Side-chain swaps in a minibinder against ribosomal protein uL13

The starting design was a 64-residue minibinder, two helices joined by a loop, with both helices lying against uL13, a protein of the bacterial large ribosomal subunit.

Target sequence: MKTFVAKPHEVKRDWFVIDAKGKVLGRVASEVARRLRGKHKPEFTPHVDTGDYIVIINAADIVVTGNKAQDKKYFRHTTYPGGIRETNFEKLQERFPGRAIQKAVKGMLPKGPLGYAMIKKLKVYAGAEHPHTAQQPKPLDI

Starting binder sequence: DKEEFLRILRSDLRFVQDEIAFIKGILRKDKMSKGMYRFIKRFLRWSQEEARELQRMIREVEAQ

Backbone model:
Amino acid sequence: MKTFVAKPHEVKRDWFVIDAKGKVLGRVASEVARRLRGKHKPEFTPHVDTGDYIVIINAADIVVTGNKAQDKKYFRHTTYPGGIRETNFEKLQERFPGRAIQKAVKGMLPKGPLGYAMIKKLKVYAGAEHPHTAQQPKPLDI
Amino acid sequence: DKEEFLRILRSDLRFVQDEIAFIKGILRKDKMSKGMYRFIKRFLRWSQEEARELQRMIREVEAQ
Repeated sequence: MKTFVAKPHEVKRDWFVIDAKGKVLGRVASEVARRLRGKHKPEFTPHVDTGDYIVIINAADIVVTGNKAQDKKYFRHTTYPGGIRETNFEKLQERFPGRAIQKAVKGMLPKGPLGYAMIKKLKVYAGAEHPHTAQQPKPLDI
Repeated sequence: DKEEFLRILRSDLRFVQDEIAFIKGILRKDKMSKGMYRFIKRFLRWSQEEARELQRMIREVEAQ
């Protein structure tokens, strides 16, 4: 009969790590949102948080050129690929590292407590280091 | 556990409110290209929406 209905405490959650260096913001955000919602899992239930934990590293090197793929060919010389090289963005990234990614992802999640729980599973780090080694996050190639 | 959840939500709200103030400072004080201005305005709108959601969640938890 119906033997599978995901319950919050019964959901097995994996950890993944994504290297954001050189990746386009919208592309990263789409994949992260999909994984946080758990749609890729067979036990997916719309009202239950079945998603995984996602670690983002090198978030400072994300490409934030909107959705224009041709802007990716613009620059990769420094830490400023694409069309955004102004000090205003650098100030924002320095003070609030990773927030651009978090906000883009949040816009693709449900509103309210369920979406709040989902976004808490996203861990974003400006550089290459993160404190989740014990969880052994699996590399995710996107 | 209600009180701890409220503590977390209020902490998140304060963080977002500090972020909003910082972004408004950038928009007021810094010169920037039109493209960067639009991006940072979008960033601000996202933060403002986040703050409103957190405020709503706090009210809902307080009413329980």

Nothing here was measured: the structures were predicted, and each effect on binding was judged from how the calculation rated the interface.

On the binder's first helix, Phe15, Glu19 and Phe22 gathered around target Phe96, with Glu19 forming salt bridges to target Arg99 and Lys103. On the second, Phe39 lay against target Val64 and Phe89, while Phe43, Trp46, Ser47 and Glu50 surrounded target Lys103. The loop rested near target Asn88 and Lys91, and residues toward both ends of the binder converged on target Tyr116. Each mutant was made from the best design so far, the incumbent, and compared with it.

L9D+F39M scored below the starting design and was dropped. Binder Leu9 had rested against target Tyr116, whereas aspartate found no stable partner, and binder Phe5 and Asp12 also stopped packing on that ring. Methionine at 39 still reached target Val64 and Phe89. A short, charged side chain probably suited the Tyr116 patch poorly, although the lost ring at 39 may also have mattered.

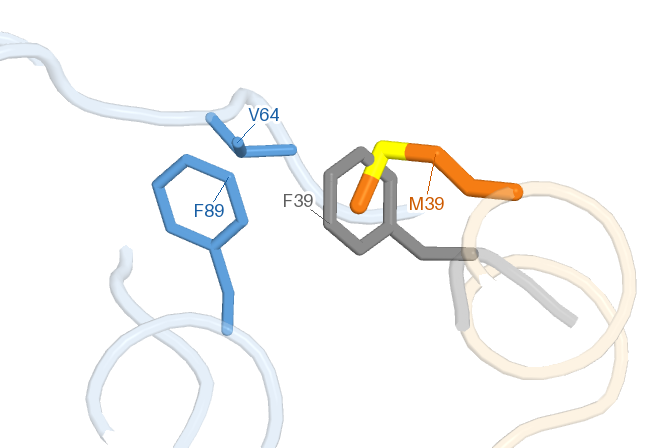
F39M beside target Val64 and Phe89, with the old side chain gray, the new one orange and target residues blue. Each close-up shows one of several predicted models, with close polar atoms joined by dashes; some don't hold up in repeat predictions, and the text doesn't count them.

I8E+E53D ranked higher and became the incumbent. On the second helix, Glu53 had only grazed target Lys106, Lys111 and Gly112. The shorter aspartate settled against Lys111 and hydrogen-bonded to the Gly112 backbone. Position 8, on the first helix, remained marginal, though its new negative charge lay near target Lys120. A closer fit to the target loop was a plausible cause, but neither swap was tested alone.

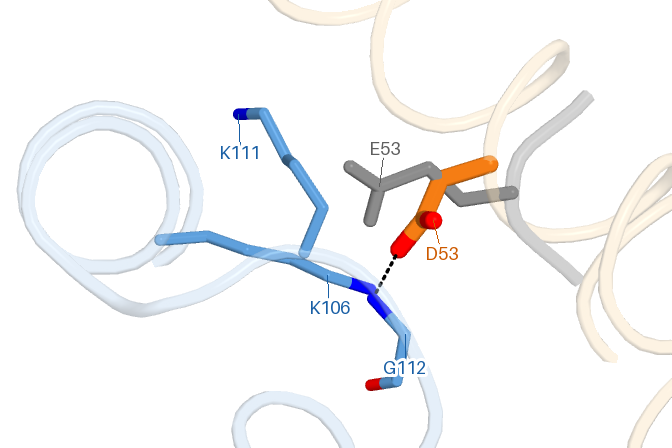
E53D with target Lys106, Lys111 and Gly112.

E19V+F43N was strongly disfavored by the calculation. Valine at 19 still touched target Phe96 and Arg99 but could not form the salt bridges to Arg99 and Lys103. Binder Phe43 had covered target Leu92, Arg99, Ala100 and Lys103, a surface that the small asparagine scarcely reached. Removing charge pairing and packing from the same basic patch probably explained the size of the drop.

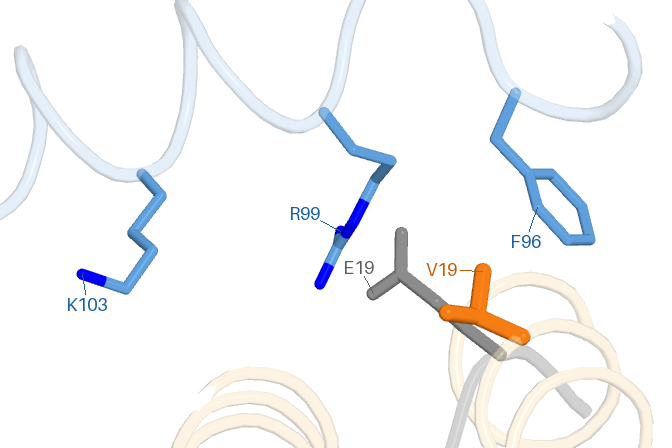
E19V with target Phe96, Arg99 and Lys103.

E8R+M32Y+R38V+D53Y also scored far below the incumbent. Tyrosine at 53 kept the hydrogen bond to target Gly112 and added packing on Lys106, but the swaps at 8 and 53 both removed negative charge near target lysines. In the binder loop, Tyr32 sat more loosely on target Asn88 than methionine had, and binder Asp30 lost its salt bridge to target Lys91. Position 38 gave up only a faint contact with target Lys68. Either the charge changes or the disturbed loop could have been responsible.

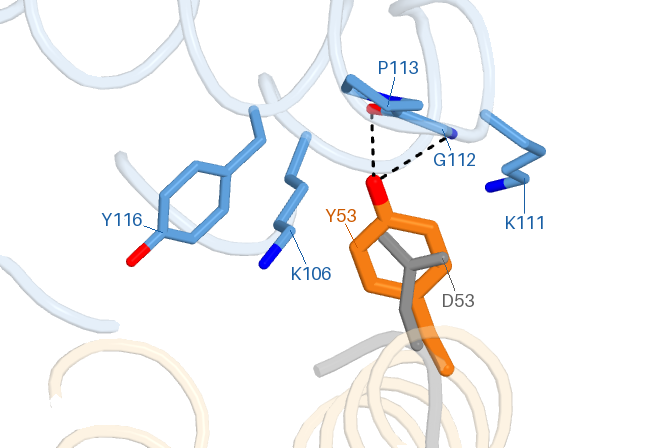
D53Y with target Lys106, Lys111, Gly112, Pro113 and Tyr116.

E8H+D12S+I26F+K31R underperformed in silico. Serine at 12 preserved the hydrogen bond to target Tyr116 but lost the packing there and the salt bridge to Lys120, while histidine at 8 only brushed Tyr116. Phenylalanine at 26 added contact with target Lys91, and arginine at 31 reached target Arg85. Those additions did not rescue the mutant, and its decline could not be assigned to one swap.

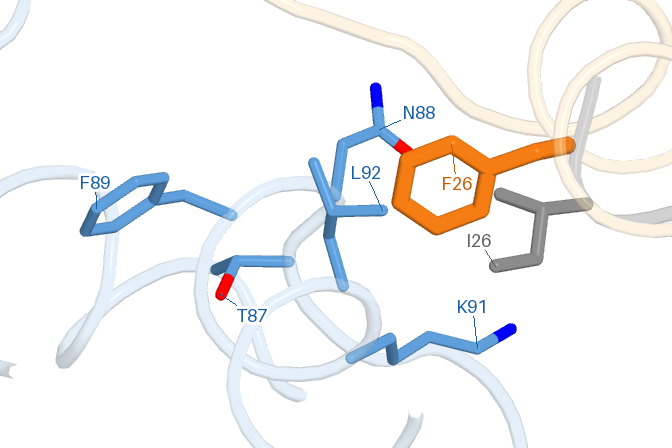
I26F with target Thr87, Asn88, Phe89, Lys91 and Leu92.

F15V+W46L ranked about level with the incumbent, which stayed. Valine at 15 lost most of the ring's contact with target Phe96 and Arg99. Leucine at 46 held on to target Lys103 but no longer reached Leu25 or Ala104. The contacts did not explain why so much packing could go at no apparent cost.

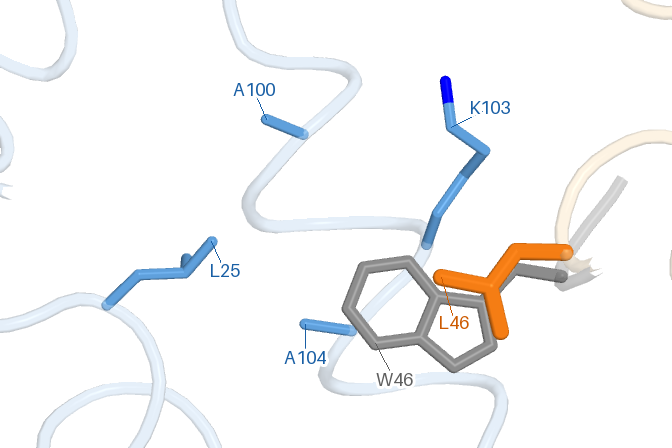
W46L with target Leu25, Ala100, Lys103 and Ala104.

F15Y+M32F+S33K+F39N was predicted to weaken binding. Binder Phe39 had occupied a hydrophobic patch formed by target Leu25, Val64 and Phe89, where polar asparagine made no lasting contact. An aromatic residue at 32 again sat loosely on target Asn88, and the salt bridge from binder Asp30 to target Lys91 again disappeared. Tyrosine at 15 packed as phenylalanine had, and lysine at 33 merely skimmed target Gln70, leaving positions 39 and 32 as the likelier causes.

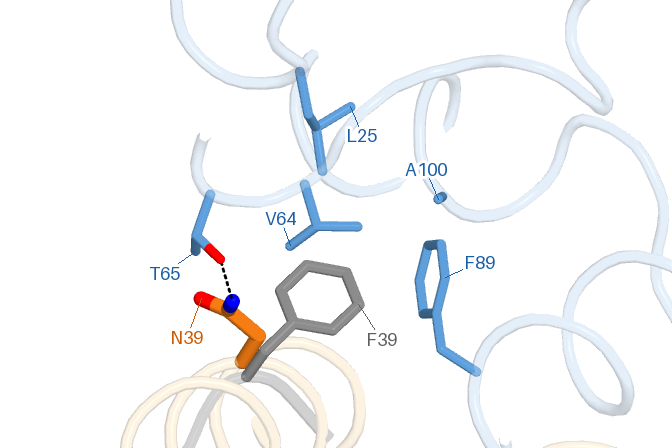
F39N with target Leu25, Val64, Thr65, Phe89 and Ala100.

S47D+M57F ranked lower than the incumbent. Aspartate at 47 replaced a hydrogen bond to target Lys103 with salt bridges to Arg99 and Lys103, and phenylalanine at 57 kept methionine's target partners, Gly112, Pro113 and Tyr116. However, binder Asp53 lost its hydrogen bond to Gly112, and binder Glu50 its salt bridge to target Lys106. The rigid ring may have shifted the helix, or the extra acid may have crowded those already nearby.

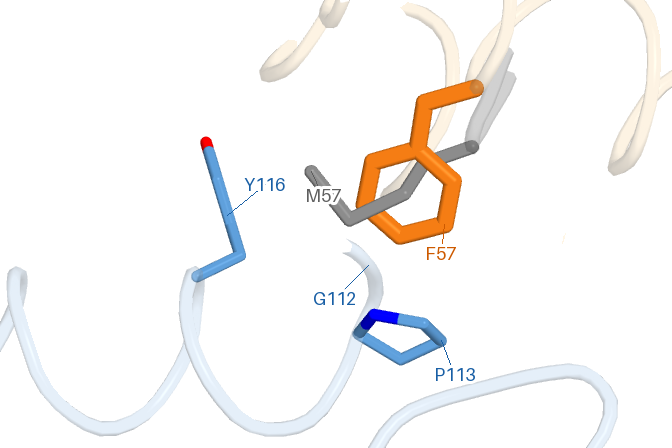
M57F with target Gly112, Pro113 and Tyr116.

I40M outperformed the incumbent in silico and was carried forward. Isoleucine at this second-helix position had hardly reached target Leu92, whereas methionine packed against both Leu92 and Asn88. Although binder Ile26 loosened its own contact with Asn88, the net gain belonged to this single swap. A longer, unbranched and flexible side chain probably spanned the gap to the target helix more easily.

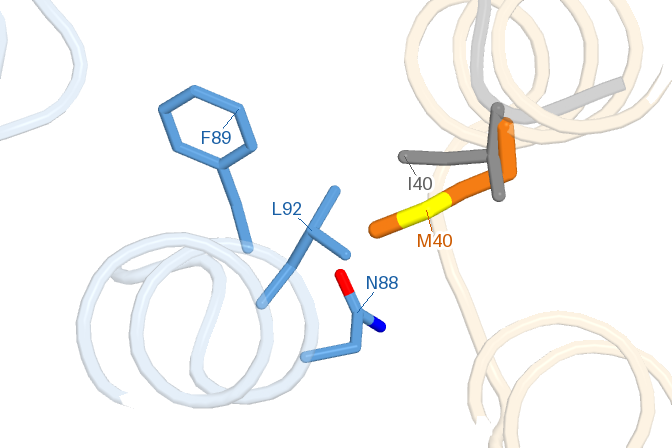
I40M with target Asn88, Phe89 and Leu92.

The calculation disfavored F15L+E19Y. Tyrosine at 19 spread across target Leu92, Phe96, Arg99 and Lys103 but gave up glutamate's salt bridges. Leucine at 15 exchanged ring packing for a backbone hydrogen bond to target Arg99. Since a smaller residue at 15 had been tolerated earlier, the missing charge at 19 was the stronger suspect.

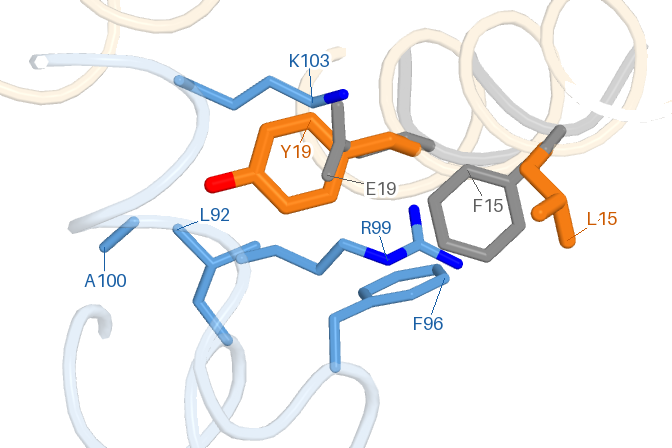
E19Y and F15L with target Leu92, Phe96, Arg99, Ala100 and Lys103.

D12M+F15Y scored about the same as the incumbent and was not kept. Methionine at 12 lost aspartate's links to target Tyr116 and Lys120, while tyrosine at 15 retained the packing on target Phe96 and Arg99. Binder Glu8 now packed against Tyr116 and hydrogen-bonded to it, which may have compensated. That substitute had been unavailable in the earlier mutant that replaced both acids.

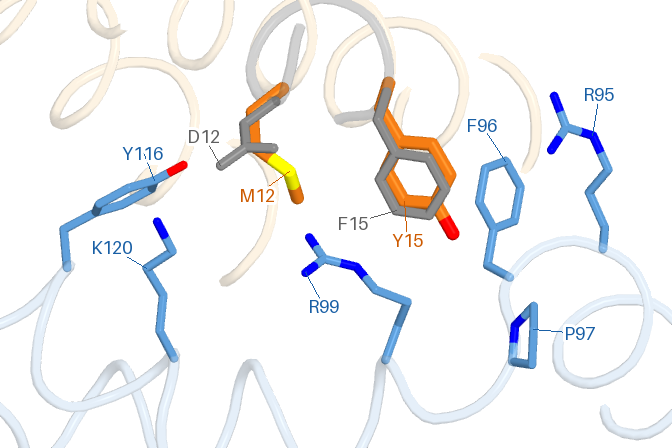
F15Y and D12M with target Arg95, Phe96, Pro97, Arg99, Tyr116 and Lys120.

D30E+E50Y left predicted binding essentially unchanged, so the incumbent remained. Glutamate at 30 maintained the loop's salt bridge to target Lys91. Tyrosine at 50 lost salt bridges to target Arg99, Lys103 and Lys106 but lay along both lysines, and binder Asp53 picked up the pairing with Lys106. Again, a neighboring acid seemed to cover part of a loss.

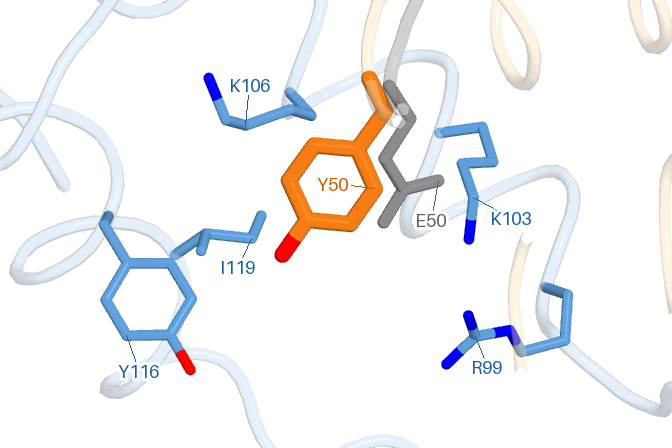
E50Y with target Arg99, Lys103, Lys106, Tyr116 and Ile119.

V16A+D18E+I23L+F43Q was predicted to strengthen binding and became the incumbent. Binder Asp18 had barely reached target Arg95, and the longer glutamate formed a salt bridge with it. Glutamine at 43 surrendered much of the ring's packing but stayed against target Ala100 and hydrogen-bonded to Lys103. It is one methylene longer than the asparagine tried earlier, which may have supplied the necessary reach, and this time binder Glu19 was intact. Alanine at 16 lost a faint contact with target Arg99, and leucine at 23 remained only lightly engaged with target Leu92. The new polar contacts offered a likely explanation, though no swap was isolated.

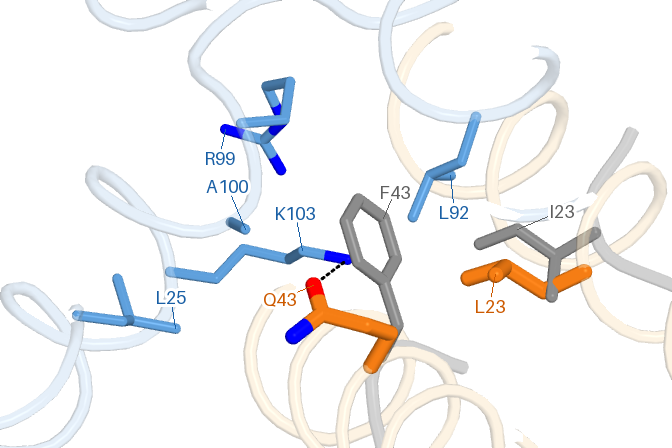
F43Q and I23L with target Leu25, Leu92, Arg99, Ala100 and Lys103.

I26L made no clear difference to the ranking and was set aside. Isoleucine, late in the first helix, had only brushed target Asn88, and its isomer made similarly glancing contact with Asn88 and Lys91.

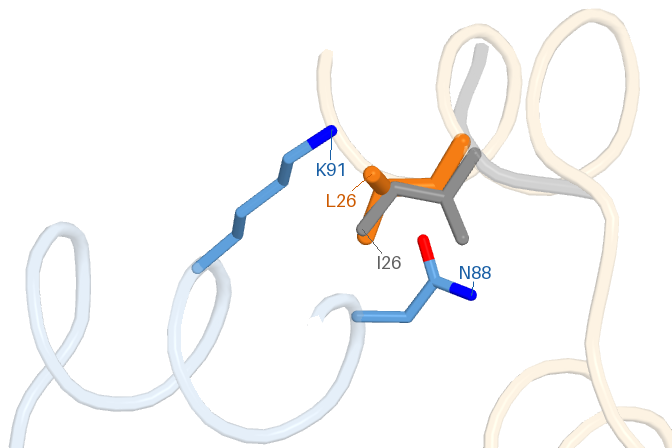
I26L with target Asn88 and Lys91.

K34R scored on a par with the incumbent and was not adopted. Neither basic side chain, near the start of the second helix, made any persistent contact with the target.

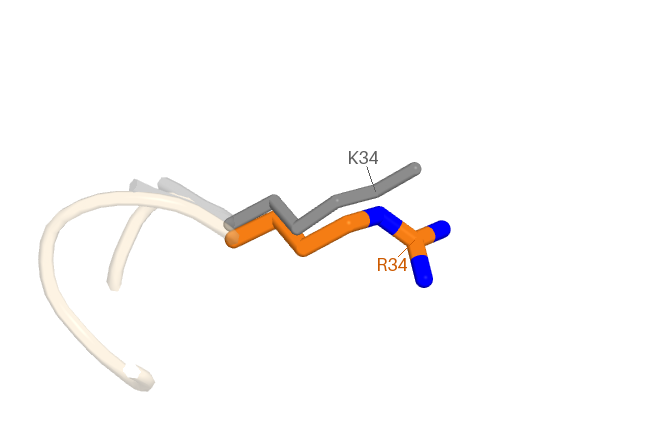
K34R, with no target residue close enough to be drawn.

F5Y was neither favored nor disfavored, leaving the incumbent in place. Both rings packed against target Tyr116 from the first helix, and the added hydroxyl apparently contributed little.

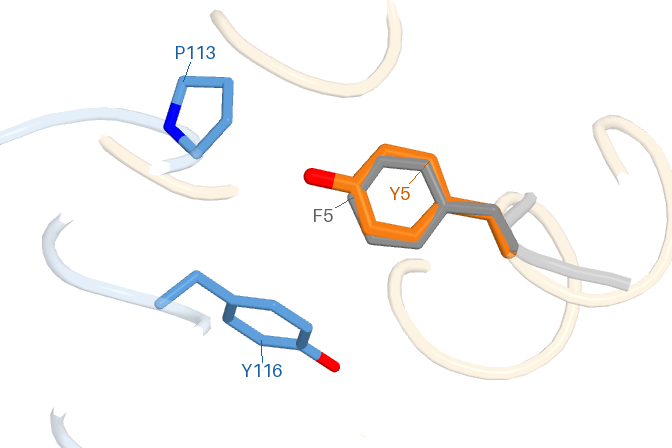
F5Y with target Pro113 and Tyr116.

The best design overall carried I8E+V16A+D18E+I23L+I40M+F43Q+E53D. It ranked far above the start, and its interface was predicted with confidence.

Final binder sequence: DKEEFLRELRSDLRFAQEEIAFLKGILRKDKMSKGMYRFMKRQLRWSQEEARDLQRMIREVEAQ

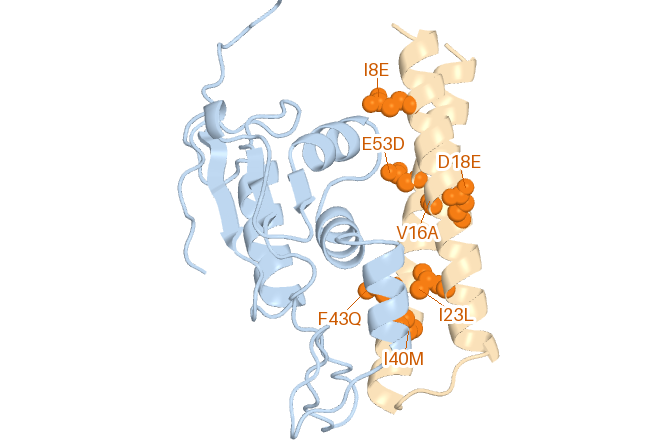
The final complex, with the target pale blue, the binder pale orange and side chains that differ from the start as orange spheres.

The predictions favored a binder that met this target's basic residues with acids of suitable length. Binder Glu19, paired with target Arg99 and Lys103, was the best supported, since both mutants lacking it fell. The improved designs also placed a longer acid at 18 toward target Arg95, a shorter one at 53 against the target's Lys111 and Gly112, and glutamine at 43 to hydrogen-bond with target Lys103. Each of these arrived with other swaps.

They also favored hydrophobic packing around those polar contacts: methionine at 40 against target Leu92 and Asn88, the only gain isolated to one swap, along with phenylalanine at 39 on target Val64 and Phe89, and nonpolar side chains at 5, 9, 54 and 57 around target Tyr116. Binder Phe22 and Met36 packed broadly but, like Leu54, were never varied. Positions 15, 46 and 50 tolerated substantial changes in some combinations.

The changes to avoid, all inferred from combined swaps, were removing the acid at 19, replacing the acids at 8 and 12 together, putting aspartate at 9 or 47, replacing Phe39, shortening 43 to asparagine, and placing aromatic rings at 32, 53 or 57. Added contacts often failed to improve predicted binding when existing salt bridges or hydrogen bonds were lost along the way.